# Varying a helical minibinder against 7,8-dihydroneopterin aldolase

The target was 7,8-dihydroneopterin aldolase from Alteromonadaceae, an enzyme of folate biosynthesis. All structures and effects on binding described here were computed, and none was measured in an experiment.

Target sequence: MDKIHIEGLEVFALIGVYDWEREHQQRLIVDVELCADLSMAAQTDNVDNTLNYAQIAQGIKDFAAKSQFKLIEALASHMVDWLLQSFPMLKKVRLKLSKPDILANAKNVAVEFTKEQTL

Starting design: SLKEELESLVSVVNKQVAKARKAKVFSDDNLTLLKQYYKILKKAIKKLKKSPDAGKPDVKALIKEAEKLLKELKKVIKDYKKRLEAQKARNHQ

The 93-residue binder met the target with its first two helices. Binder residues L9, V12, Y37 and I40 gathered around the target's W20, to which binder S8 made a hydrogen bond. Along helix 1, binder E5 lay against target Y18 and D19, while binder S11, K15, Q16 and K19 engaged the target loop running from P100 to A106. On helix 2, binder K43 formed a salt bridge with target E23.

Each variant carried mutations in the binder and was compared with the working design, meaning the best design up to that point.

1. E5→W replaced a helix 1 glutamate that rested on target Y18 and D19 and hydrogen-bonded to the backbone of target D19 and W20. The modelled interface deteriorated sharply, and E5 stayed. The tryptophan could not be placed reliably, so lost backbone bonds and excess bulk were only possible explanations.

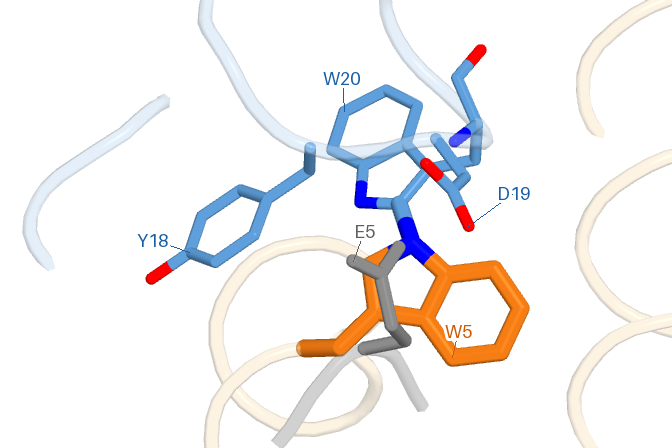
E5→W beside target Y18, D19 and W20, with the old side chain in gray, the new one in orange and target residues in blue. In every panel, a dashed line is a polar contact in that particular model; some don't hold up in repeat predictions, and the text doesn't count them.

2. I40→T changed a helix 2 isoleucine lying against target W20 and H24. This variant was expected to be a stronger binder and became the working design. Threonine still touched target W20 and added hydrogen bonds to target E23 and H24, suggesting that a small hydroxyl side chain suited this partly polar spot. Elsewhere, binder K19 switched its salt bridge from target D101 to E10, and binder L33 met target F12.

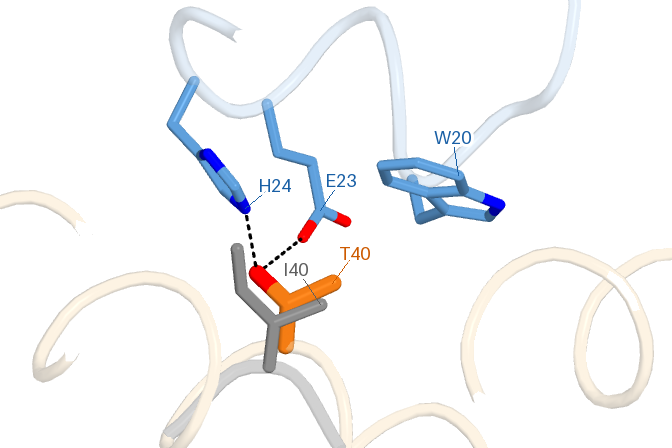
I40→T with target W20, E23 and H24.

3. Y37→S removed a helix 2 ring that contacted target W20 and H24. Predicted binding was about the same, and Y37 was retained. Serine only grazed target H24, binder Q16 lost its hydrogen bond to target D101, and binder N30 gained one to target E10. Either the ring contributed little or the shifts offset each other.

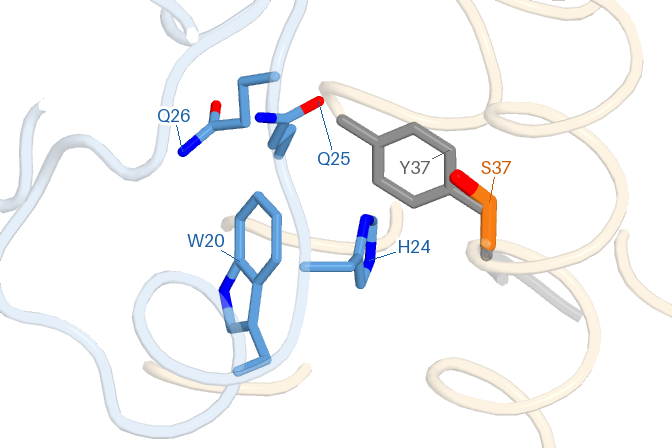
Y37→S near target W20, H24, Q25 and Q26.

4. N30→Q + Y80→L altered a helix 2 asparagine at the fringe of target E10 and F12, and a helix 3 tyrosine with no lasting target contact. The modelled interface was essentially unchanged, so neither mutation was kept. Neither new side chain settled against the target, consistent with positions outside the heart of the interface.

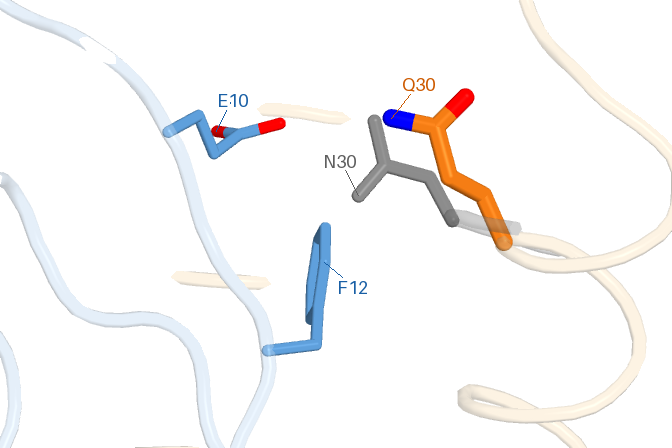
N30→Q with target E10 and F12.

5. S11→V + K19→R both fell on helix 1. The serine had touched target A104 and bonded to its backbone, while the lysine had paired with target E10 and lain beside target R27. The modelled interface improved, and both were carried forward. Valine kept a nonpolar contact with target A104, arginine formed a salt bridge with target D101, and binder N30 bonded to target E10. Either hydrophobic contact or the new charge pairing could have supplied the gain.

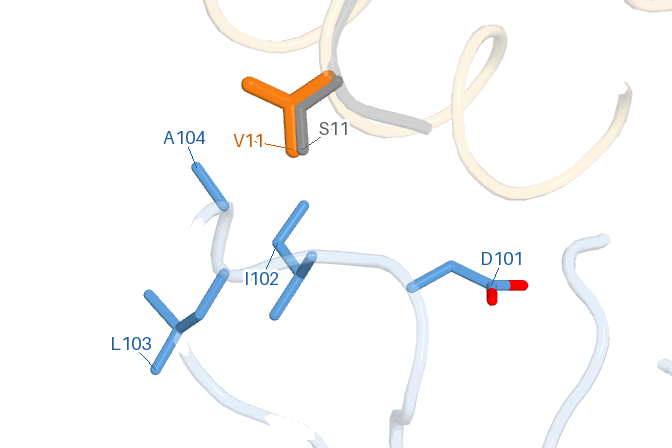
S11→V beside target D101, I102, L103 and A104.

6. L9→F + R19→L exchanged a leucine touching target W20 and the arginine that contacted target R27 and D101. A much weaker binder was predicted, and the pair was dropped. Phenylalanine reached target W20 and H24, but binder Y37 and T40 lost contact with that tryptophan, and the new leucine could not form a salt bridge. Crowding and the lost charge were both plausible causes.

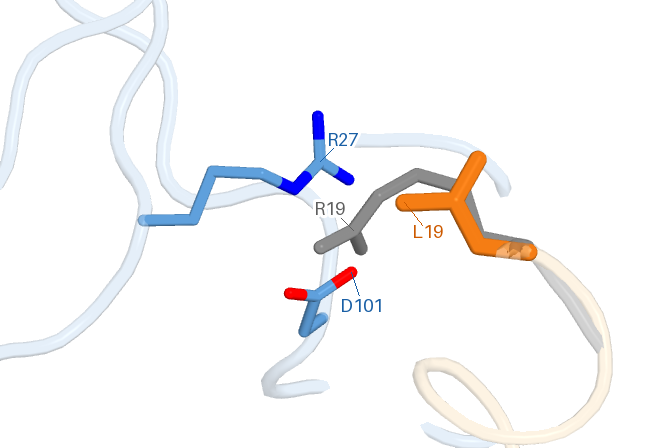
R19→L with target R27 and D101.

7. Y37→F + T40→Y changed helix 2 residues that both touched target W20 and H24, with the threonine also hydrogen-bonded to the histidine. The modelled interface deteriorated greatly, leaving the working design as it was. Phenylalanine preserved the ring contacts, while the new tyrosine bonded to target E23 and no longer met target H24. It may have been too large for position 40, although its effect was not isolated.

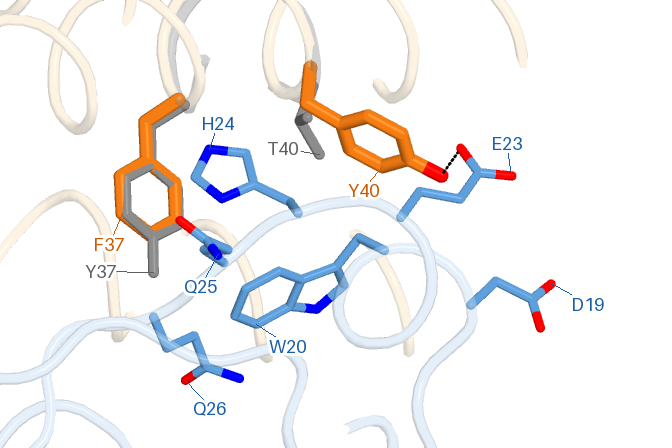
Y37→F + T40→Y among target D19, W20, E23 and H24.

8. Q16→N + T40→I shortened a helix 1 glutamine bonded to target D101 and reverted the threonine bonded to target H24. Expected binding hardly moved, and the variant was set aside. Asparagine maintained the bond to target D101, while isoleucine touched target W20 and H24 without a hydrogen bond. Given the earlier advantage of threonine, asparagine may have compensated for its removal.

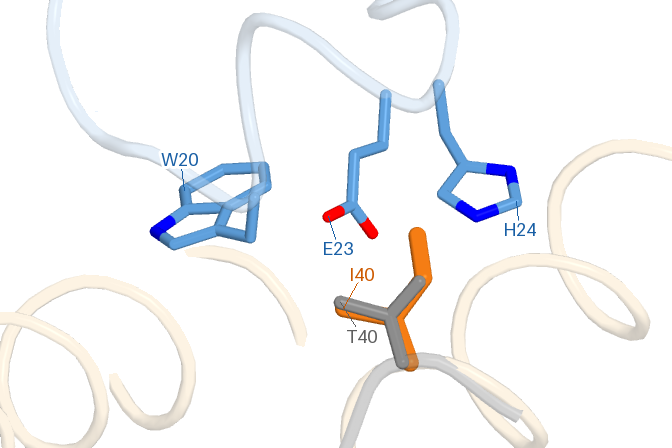
T40→I beside target W20, E23 and H24.

9. T40→I + K43→R combined the same reversion near target H24 with a change to the lysine paired with target E23. The result was expected to be a weaker binder and was not adopted. Arginine preserved the salt bridge, but target H24 lost its hydrogen bond from binder position 40 and its contacts with binder Q36 and Y37. A looser hold on that histidine may have been the cost.

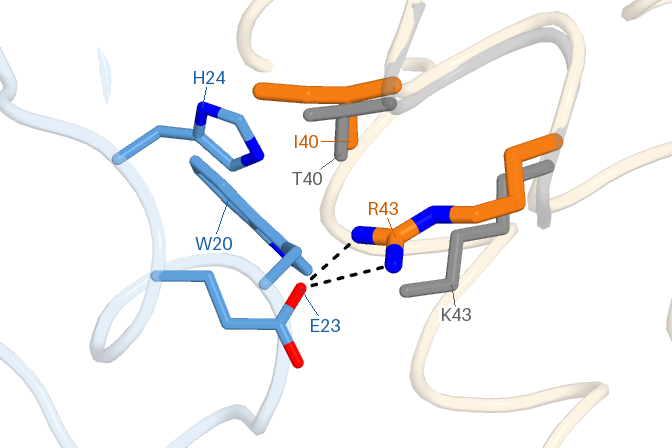
T40→I + K43→R with target W20, E23 and H24.

10. V12→A + Q16→N trimmed a helix 1 valine touching target W20, D101 and I102, along with the glutamine bonded to target D101. The modelled interface improved, and both mutations entered the working design. Alanine touched only target W20, and asparagine kept the hydrogen bond. The contacts did not explain the gain, though shorter side chains might have fitted more easily against the target loop.

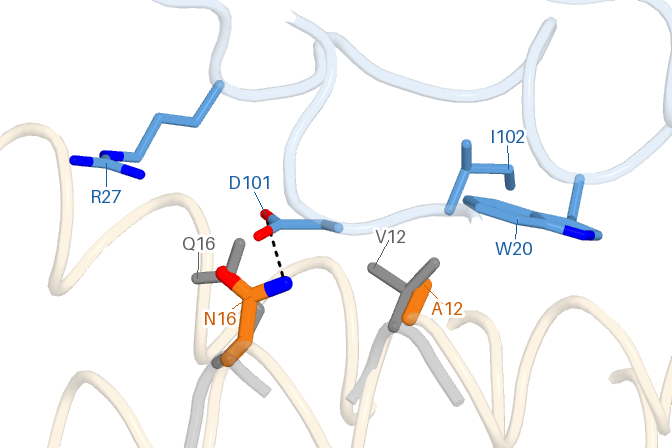
V12→A + Q16→N near target W20, R27, D101 and I102.

11. T40→D put an acid in place of the threonine that touched target W20 and bonded to target H24. This was expected to be a far weaker binder, so T40 remained. Aspartate made the same contacts, pointing to its charge as a likely cause: a carboxylate is costly to shield from water and could repel nearby target E23.

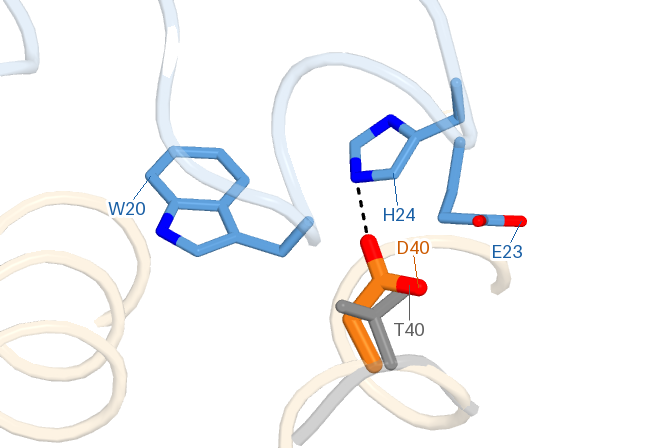
T40→D with target W20, E23 and H24.

12. A44→F enlarged a helix 2 alanine that had no persistent contact with the target. A stronger binder was predicted, and F44 was carried forward. Its ring lay against target D19 and W20, and binder T40 gained contact with target E23. The larger side chain probably filled unused space and extended the nonpolar cover around the target's tryptophan.

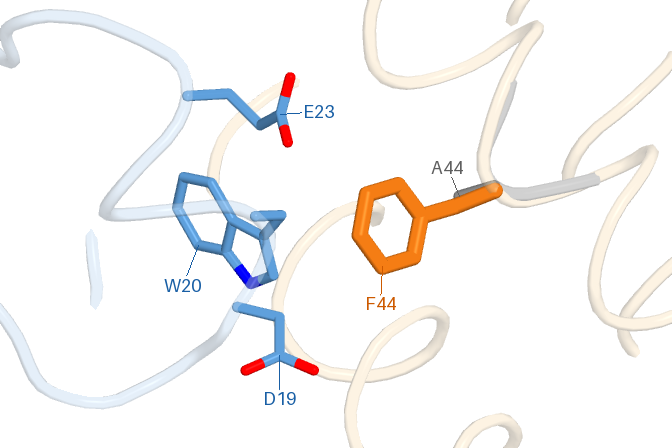
A44→F beside target D19, W20 and E23.

13. T40→P replaced the threonine that now touched target W20 and E23 and bonded to target H24. The modelled interface deteriorated, and the mutation was discarded. Proline only brushed target W20 and H24, and binder F44 lost contact with target D19. Proline lacks a hydroxyl and tends to distort helices, either of which could have mattered.

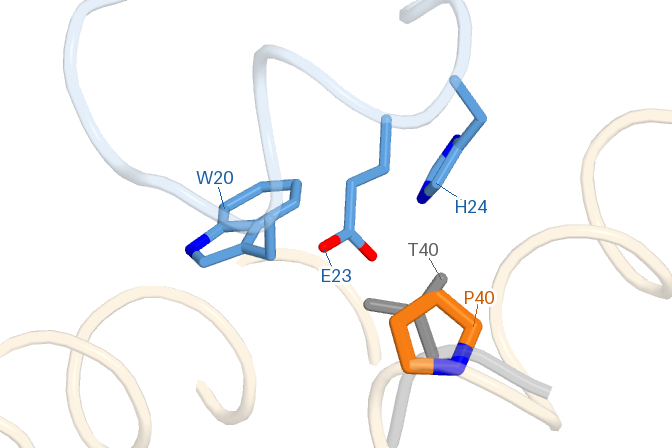
T40→P near target W20, E23 and H24.

14. L33→H + Q36→V changed helix 2 residues resting on target F12 and H24, respectively. The variant was expected to bind more weakly and was not kept. Each new residue retained its partner, but binder D29 left target F12, and binder T40 traded its packing against target W20 and E23 for target H24. The damage may therefore have come through neighbouring residues.

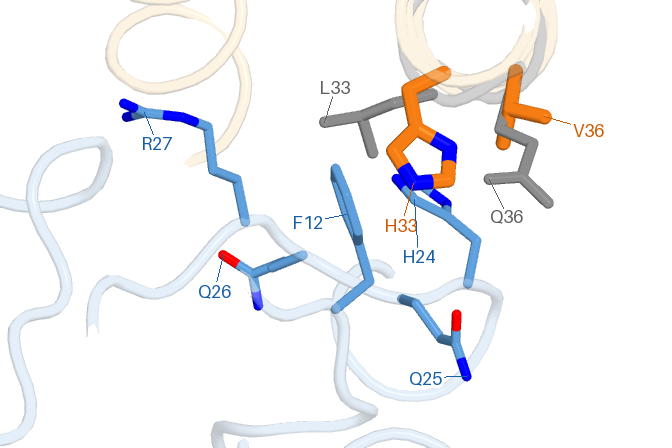
L33→H + Q36→V with target F12, H24, Q25, Q26 and R27.

15. Q36→I changed only the glutamine lying against target H24. The modelled interface deteriorated, so Q36 stayed. Isoleucine still met the histidine, but binder T40 again lost contact with target W20 and E23. Seeing this with both valine and isoleucine suggested that a side chain branched near the backbone fitted position 36 less well than flexible glutamine.

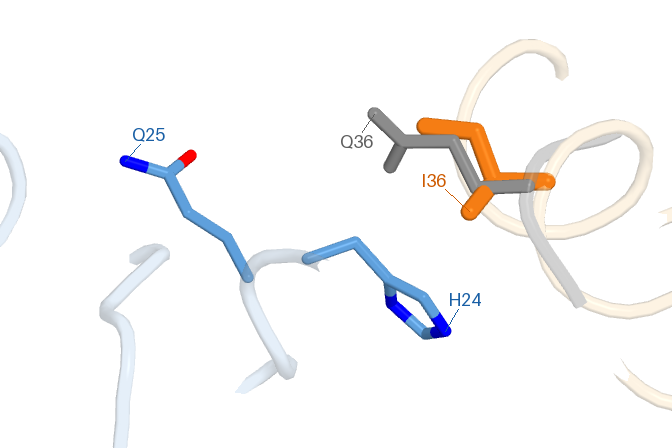
Q36→I beside target H24 and Q25.

16. E5→S + Y37→Q replaced the glutamate bonded to the backbone of target D19 and W20, and the tyrosine touching target W20 and H24. The prediction was for a weaker binder, and both were dropped. Serine kept only a backbone hydrogen bond with target W20, glutamine scarcely reached target H24, and binder N16 lost its bond to target D101. Since removing the tyrosine ring had been tolerated earlier, E5→S was the likelier cause, though it was not tested alone.

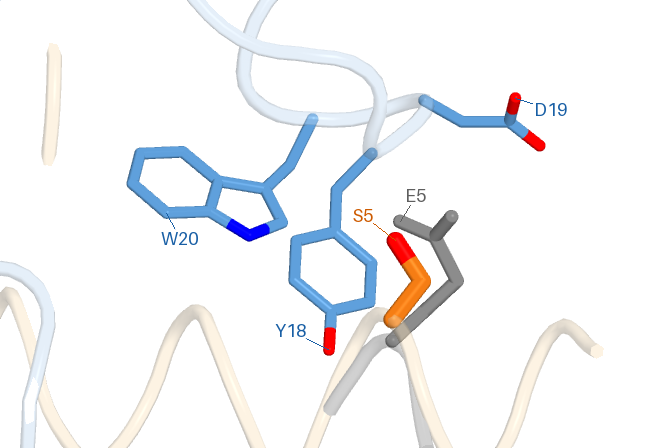
E5→S with target Y18, D19 and W20.

17. L9→I + R19→Q altered the leucine on target W20 and the arginine paired with target D101. The modelled interface deteriorated, and the working design stood. Isoleucine still touched target W20 and glutamine lay against target R27, but the salt bridge was gone. This fitted a useful role for the positive charge, although both variants that removed it also changed binder L9.

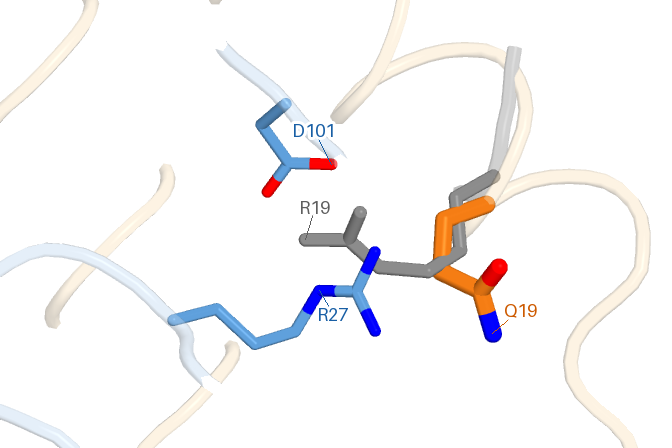
R19→Q near target R27 and D101.

18. E4→D shortened a helix 1 glutamate that only skimmed target Y18. Predicted binding stayed about level, and E4 was retained. Aspartate was similarly peripheral and carried the same charge, which probably explained the lack of effect.

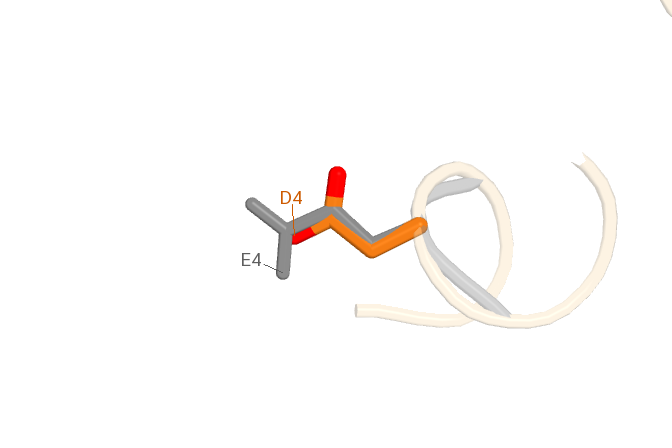
E4→D, with no target residue close enough to be drawn.

19. E5→F + T40→N changed the glutamate bonded to the backbone of target D19 and W20, and the threonine bonded to target H24. The modelled interface deteriorated severely, and neither was adopted. Phenylalanine still touched target Y18 and D19 but lost the bond to the latter's backbone, while asparagine kept the bond to target H24 and added one to the backbone of target W20. The result resembled that of E5→W, making an aromatic residue at position 5 the suspect without clearing the asparagine.

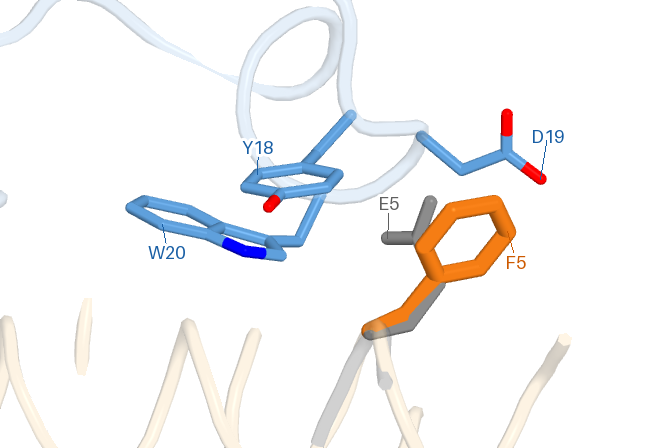
E5→F beside target Y18, D19 and W20.

The best design overall was variant 12, which carried S11→V + V12→A + Q16→N + K19→R + I40→T + A44→F. Its interface was predicted with confidence, and it was expected to be a much stronger binder than the starting design.

Final design: SLKEELESLVVAVNKNVARARKAKVFSDDNLTLLKQYYKTLKKFIKKLKKSPDAGKPDVKALIKEAEKLLKELKKVIKDYKKRLEAQKARNHQ

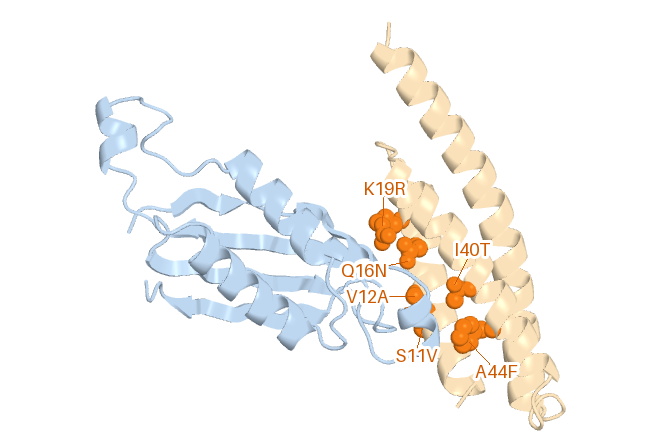
The whole final complex, with the target in pale blue, the binder in pale orange and the side chains that differ from the start as orange spheres.

Against this target, the predictions favored a binder that surrounded target W20 without crowding it. Binder L9, A12, Y37, T40 and F44 formed that surface, with S8 supplying a hydrogen bond. An aromatic ring helped at position 44, whereas the ring at 37 appeared dispensable. Position 40 did best with small, neutral threonine bonded to target H24, and position 5 with glutamate bonded to the backbone of target D19 and W20.

Along the target loop, the favored arrangement had valine at binder position 11, alanine at 12, and asparagine at 16 and arginine at 19 both engaging target D101, although these mutations arrived in pairs. Binder K15 bonded to the loop's backbone and binder K43 paired with target E23, but neither was tested alone.

The predictions argued against tryptophan at binder position 5, aspartate or proline at 40, and isoleucine at 36. Less certainly, because the evidence came from paired mutations, they also discouraged other replacements of E5, bulky rings at 9 or 40, and loss of the positive charge at 19.